Interviewer: The target is an SCP2 domain-containing protein from Actinomycetes.

Target sequence: MTATTPLTLDPVELRTALNDDPEFSLQARHWNSTVRIGADGRNWLVRIIDGIVTDVDTAATPFDAWDFQLSGTSEHWAQLLAPVPAAFFQDYYAAMLYHGFAIEGDMQQIMAYYPAIRRSLDVIRALANQEVSA

Starting binder: MSEEDREYSEKKLREVAAFAESVKEEKGGELTPEDRPKLGKDVKRKYAEELKKKYPKHKDKVAGHVYGVTSMVQIGDSPEEIERFIEMFIKELQ

Modelled complex:
């Protein structure tokens, strides 16, 4: 048995959390994009129109269009989403440089909207580490 | 890399941070989506290309750190976090 828990992102929770986050909304202002989040063959297409996440699609195929992707293994995601991340797992870019996480696609968009992209990690990390009560 | 090379690269990365901060200040403390790719191109020409030529065996690491520092400034990471990232560069270049 592996020790690594697979990444799980509920589409409704993710969409709501991103849209409810004031910093993400500010940094995503005017942004139109389809972002693929990938983990060990699973994917979520996050569709953004004018700064609003309108859809999170979990049925995407390799042929569905996206502007750029944030992808890695379940271990990459477990480390990125740890409440106190290990060295170079603090953000997507550091994980790419040192651990082989993938940031690929439209580099103009990635550079232009990286503050929103980076903020999404904080939102996802918070979702992944929600305290589960009774 | 020798200790002198690591010290030089570390110094250059602090120069990158200072440059990016100065551009951010010129823009009123926040960069727009249009500004960010332009800043990326500027740091590429001013810093990354030089360091890649100087340290070809480590070109991906030195270039990556130039862009990483620039990104941290753009997203508003604290000076302490940026300095920590630069110092981890030394550890990884043993």
């Amino acid at each position: 048995m592996t020790a690594t828990t697979p990444l799980t992102l509920d589409p409704v929770e993710l969409r709501t959390a991103l849209n409810d986050d004031p910093e993400f909304s500010l940094q995503a202002r005017h942004w139109n994009s389809t972002v693929r989040i990938g983990a060990d063959g699973r994917n979520w297409l996050v569709r953004i129109i004018d700064g609003i996440v309108t859809d999170v699609d979990t049925a995407a195929t390799p042929f569905d269009a996206w502007d750029f992707q944030l992808s890695g293994t379940s271990e990459h995601w477990a480390q990125l989403l740890a409440p106190v991340p290990a060295a170079f797992f603090q953000d997507y870019y550091a994980a790419m440089l040192y651990h082989g996480f993938a940031i690929e696609g439209d580099m103009q968009q990635i550079m232009a909207y990286y503050p929103a992209i980076r903020r999404s990690l904080d939102v996802i990390r918070a979702l992944a580490n929600q305290e589960v009560s009774a | 890399m020798s200790e002198e090379d690591r010290e030089y690269s570390e110094k250059k990365l602090r120069e990158v941070a200072a440059f990016a901060e100065s551009v951010k200040e010129e823009k009123g403390g926040e960069l727009t989506p249009e500004d960010r790719p332009k800043l990326g191109k500027d740091v590429k020409r001013k810093y990354a290309e030089e360091l890649k030529k100087k340290y070809p065996k480590h070109k991906d690491k030195v270039a990556g750190h130039v862009y990483g520092v620039t990104s941290m400034v753009q997203i508003g990471d604290s000076p302490e976090e940026i300095e920590r990232f630069i110092e981890m560069f030394i550890k990884e270049l043993q």

Designer: All structures and changes in binding here are computational predictions, unconfirmed by measurement.

Interviewer: Can the P33I variant out-bind the starting design?

Designer: No, it is predicted to fall short. P33, in binder helix 2, rests against target A112 and Y113. The isoleucine variant has no reliable pose, so it is only an inference that proline's compact, rigid ring fits better. The starting design remains the current lead.

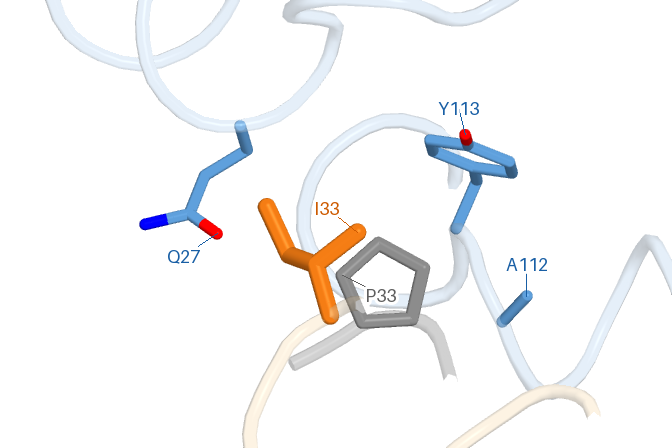
P33I near target Q27, A112 and Y113, with the old side chain gray, the new one orange and target residues blue. Here and below, any dashes link polar atoms that lie close in one sampled model; the text follows the consensus of the predictions, so the two can differ.

Interviewer: What does F89E do to target engagement?

Designer: It is predicted to weaken it, so F89 stays. This helix 4 residue only grazes target Y98, and the variant's placement is uncertain. So slight a contact hardly explains the loss, though replacing an aromatic ring with a charge might disturb the binder's own packing.

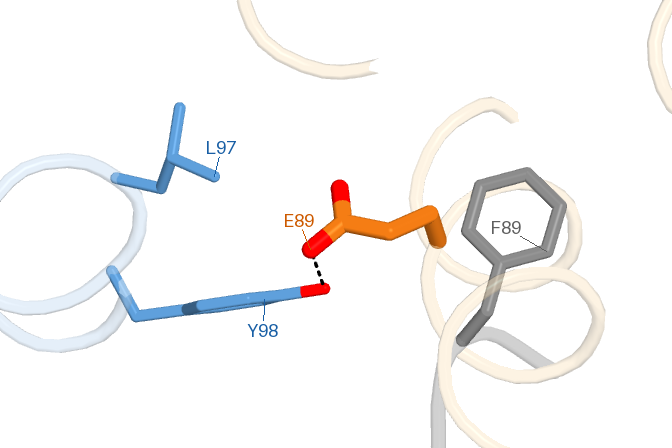
F89E beside target L97 and Y98.

Interviewer: Is K61W a gain-of-affinity edit?

Designer: No, it reduces predicted affinity and is dropped. K61, in binder helix 3, just brushes target L97. Tryptophan may be too bulky for this edge, but without a dependable pose that is a guess.

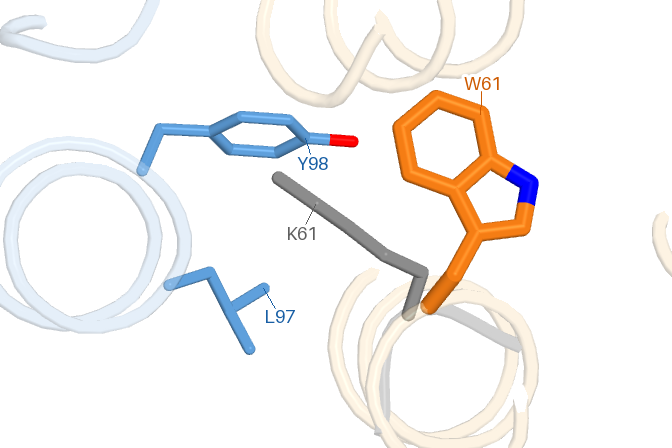
K61W laid onto the earlier design's pose, near target L97 and Y98.

Interviewer: Can I75Y out-bind the current lead?

Designer: No, the prediction is a tie, and I75 stays. From helix 3, it lies against target P115 and R118. The tyrosine variant cannot be placed with confidence, so whether its ring replaces those contacts is unknown.

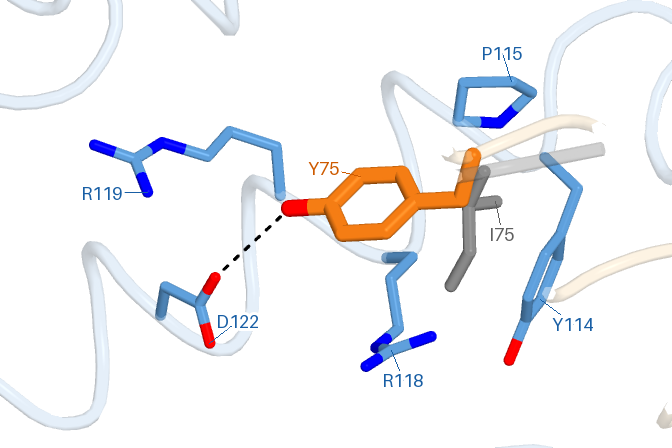
I75Y among target Y114, P115, R118, R119 and D122.

Interviewer: Predict the consequence of K61R for engagement.

Designer: No change is expected. Where lysine skims target L97, arginine hydrogen-bonds to that residue's backbone. The bond may merely repay the cost of shedding water and fixing a flexible side chain. The edit is not kept.

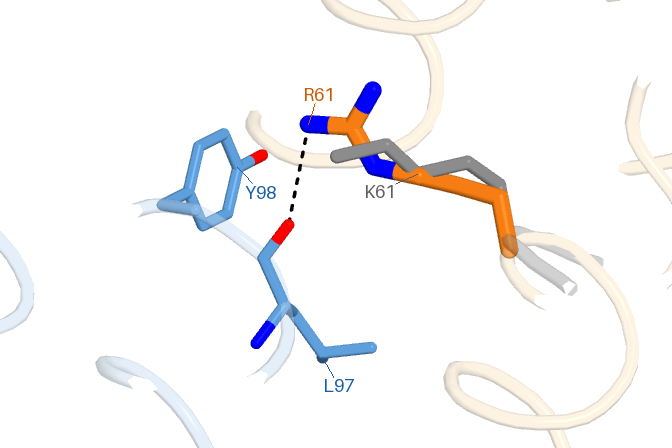
K61R near target L97 and Y98, with the old binder laid onto the new pose.

Interviewer: Does G40W raise affinity?

Designer: Yes, predicted affinity improves. G40, in binder helix 2, has no side chain and scarcely reaches target M111. Tryptophan settles against that methionine, and binder P37 now meets it too. The broad ring plausibly covers nonpolar surface that glycine leaves open. This variant becomes the current lead.

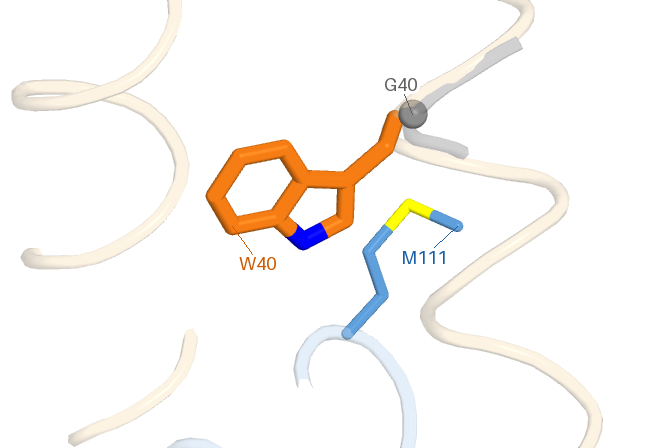
G40W beside target M111.

Interviewer: Can P37V/Q74I out-bind that lead?

Designer: Yes, by a large predicted margin, and both edits carry forward. In helix 2, V37 keeps proline's contacts with target Q108 and A112 but gives up M111. In helix 3, I74 sits against target P115, which glutamine only grazes, a sensible pairing of hydrocarbon surfaces.

Binder W40 also gains target M107 and Q108, and binder H65 gains target L97, while binder M88 loses target A87. The interface seems to reseat, and neither edit can be credited alone.

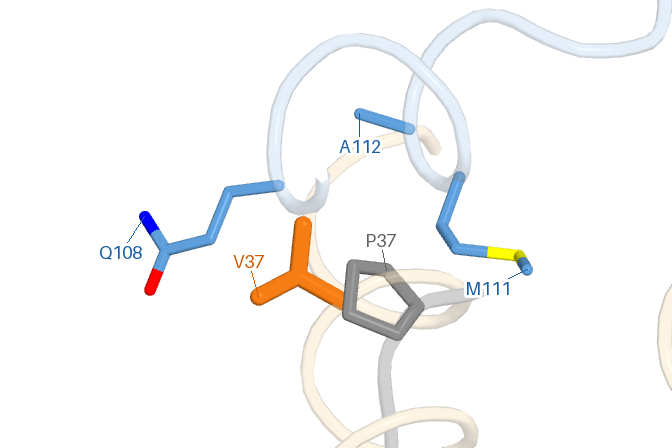
P37V near target Q108, M111 and A112.

Interviewer: What does R36E/Y67F mean for engagement?

Designer: Much weaker predicted engagement, so neither is kept. R36, in binder helix 2, hydrogen-bonds to the backbone of target A112 and leans on A112 and P115. Binder Y67, in helix 3, contacts target Y93 and M111. Glutamate reverses the charge and cannot donate that bond, while phenylalanine removes a hydroxyl. With no trustworthy pose, either or both could be responsible.

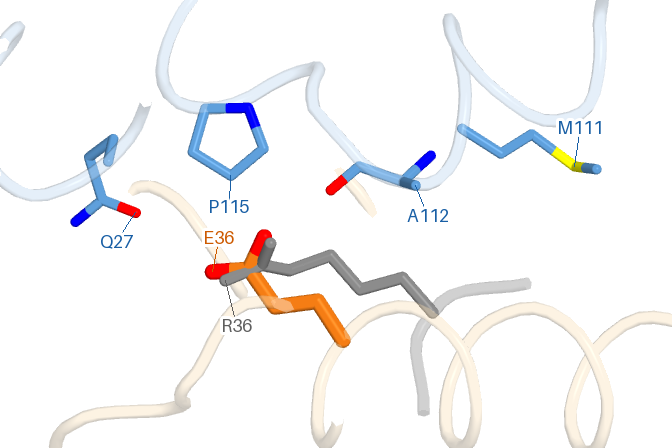
R36E near target Q27, M111, A112 and P115.

Interviewer: Is S71L a gain-of-affinity edit?

Designer: Yes, computed affinity improves greatly. S71, in binder helix 3, contacts only target Y114, whereas leucine also reaches Y93 and M111. The backbone of binder G64 gains a hydrogen bond to target Y93 as well. Leucine probably fills a hydrophobic hollow that small, polar serine cannot. It joins the current lead.

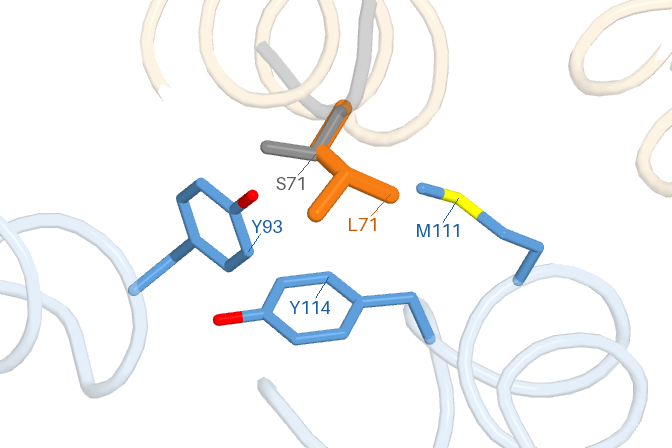
S71L among target Y93, M111 and Y114.

Interviewer: Can R36F out-bind the current lead?

Designer: No, it is predicted to fall far short. Phenylalanine still lies against target A112 and P115, but the bond to the A112 backbone disappears. Binder W40 also loses target Q108, binder I74 loses target P115, and the backbone of binder F89 loses a hydrogen bond to target Y98.

Neither glutamate nor phenylalanine has a side-chain donor, which suggests that arginine's bond helps position the binder. R36 stays.

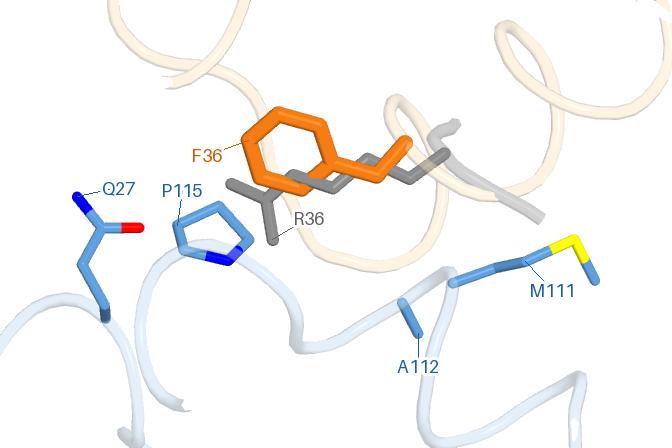
R36F near target Q27, M111, A112 and P115.

Interviewer: Predict the effect of M88A on engagement.

Designer: No change is expected. At this helix 4 position, both methionine and alanine contact target F88, so the longer side chain appears to add little. The current lead keeps M88.

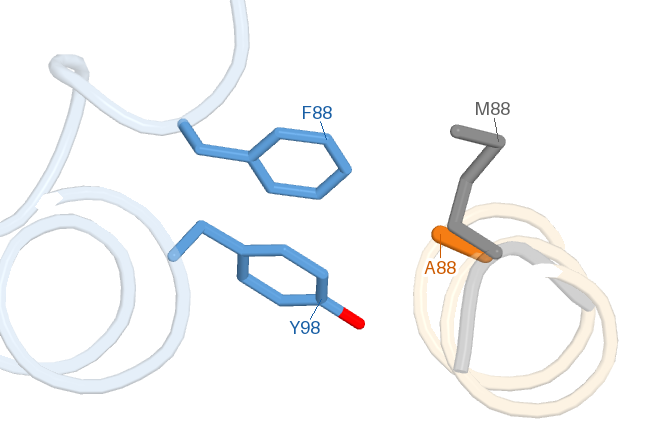
M88A beside target F88 and Y98.

Interviewer: Does S9I/T70M increase affinity?

Designer: Yes, modelled affinity improves, and both edits enter the current lead. Position 9, in helix 1, has no lasting target contact before or after. T70, in helix 3, has none either, but methionine there reaches target M111. Meanwhile, binder I75 loses target P115, and the backbone of binder F89 loses its bond to target Y98.

Extra nonpolar cover on M111 is a plausible cause, but an effect of I9 within the binder cannot be separated out.

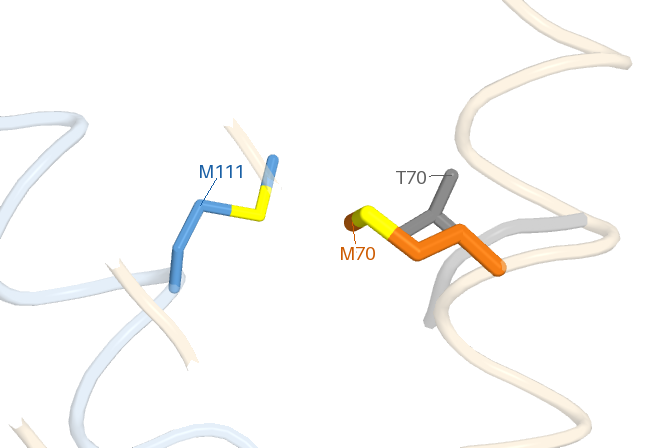
T70M beside target M111.

Interviewer: Can F89Y out-bind this lead?

Designer: No, they tie in the predictions, so F89 stays. Either ring only brushes target Y98, while binder E92 trades its packing against Y98 for a hydrogen bond. Set beside F89E, this suggests that an aromatic side chain suits the position, with or without a hydroxyl.

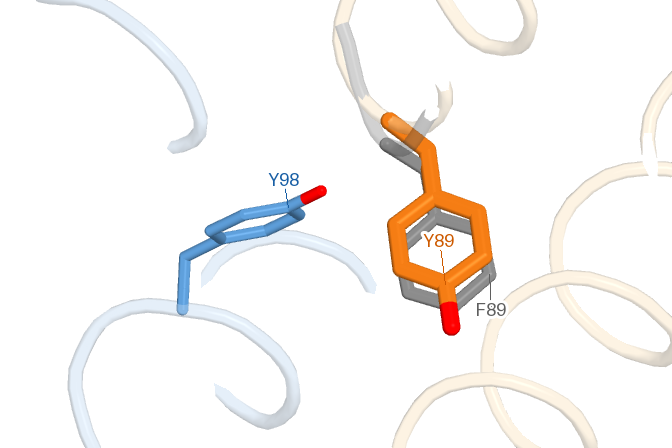
F89Y beside target Y98.

Interviewer: How does E92Q affect engagement?

Designer: It is predicted to stay about the same, and the edit is left out. Glutamine rests on target Y98 from helix 4 just as glutamate does, so the negative charge seems dispensable. Binder R36 gains a hydrogen bond to target Q27 without evident benefit.

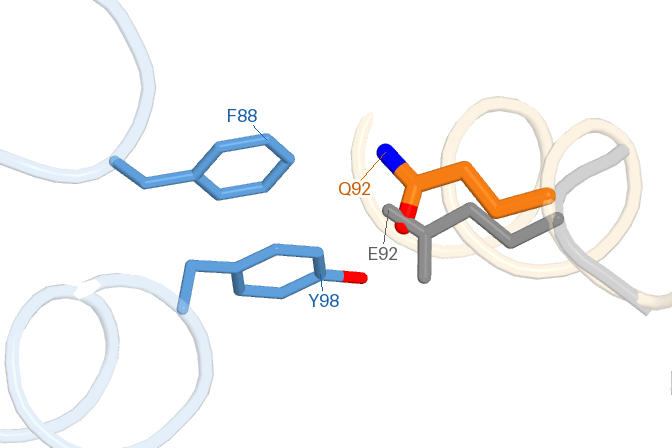
E92Q near target F88 and Y98.

Interviewer: Is I75T/E92N a gain-of-affinity pair?

Designer: No, predicted affinity is essentially unchanged, and neither is kept. Threonine, branched like isoleucine, preserves the contacts with target Y114 and R118. The shorter N92 no longer holds onto target Y98. That contact may matter little, unless the edits offset each other.

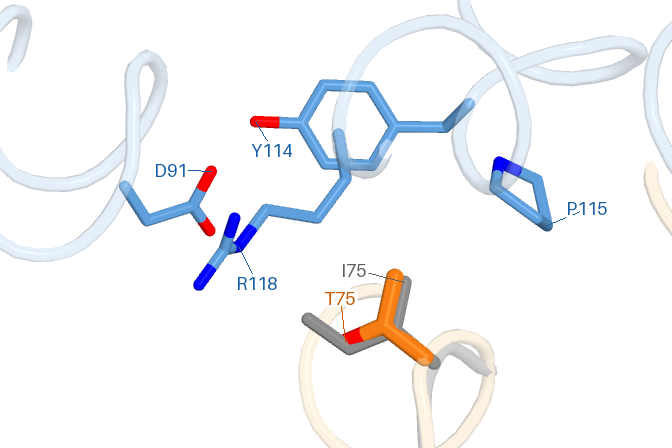
I75T near target D91, Y114, P115 and R118.

Interviewer: Can Y67I/M70Y out-bind the current lead?

Designer: No, the computed result is a tie, so the lead stands. Binder Y67 by now only grazes target Y93, and isoleucine sits against it more fully. Tyrosine at binder position 70, however, loses methionine's contact with target M111. A gain and a loss may cancel, but neither edit appears alone.

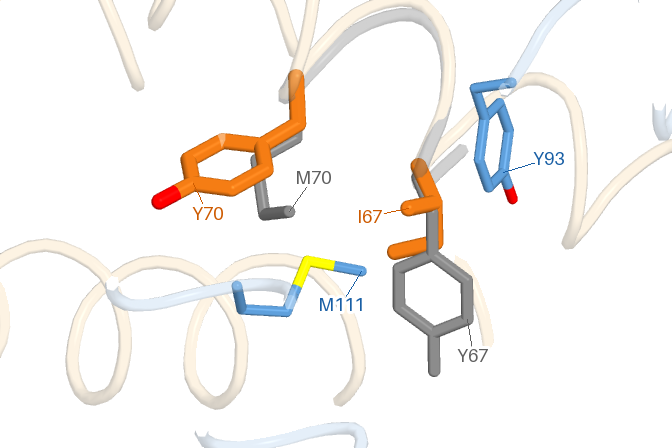
Y67I/M70Y near target Y93 and M111.

Interviewer: Which design is best overall?

Designer: The one carrying S9I/P37V/G40W/T70M/S71L/Q74I. It is predicted to bind far better than the start, and its interface is modelled with confidence.

Its sequence: MSEEDREYIEKKLREVAAFAESVKEEKGGELTPEDRVKLWKDVKRKYAEELKKKYPKHKDKVAGHVYGVMLMVIIGDSPEEIERFIEMFIKELQ

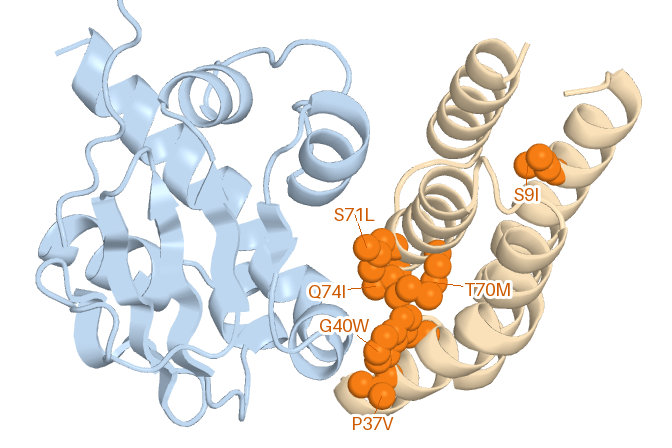
The whole final complex, with the target pale blue, the binder pale orange and side chains that differ from the start as orange spheres.

Interviewer: What does this target want from a binder?

Designer: The predictions favor nonpolar cover on the helical surface around target Y93, M111, Y114 and P115, supplied by binder helices 2 and 3. The clearest cases are leucine at 71 and tryptophan at 40. Binder V37, I74 and M70 fit the pattern, though each is supported only as part of a pair. They also favor arginine at 36, bonded to the target A112 backbone, and proline at 33.

Around this core, the backbone of binder G64 bonds to target Y93, binder H65 bonds to target Y98, and binder F85 lies against target F88 and L97, although no variant probes those positions. Binder positions 75, 88 and 92 look tolerant, and 89 accepts phenylalanine or tyrosine.

The predictions argue against giving up binder R36, and against isoleucine at 33, tryptophan at 61 or glutamate at 89. An extra hydrogen bond at the edge brings no expected gain here, so they favor filling the hydrophobic center while preserving the arginine's bond.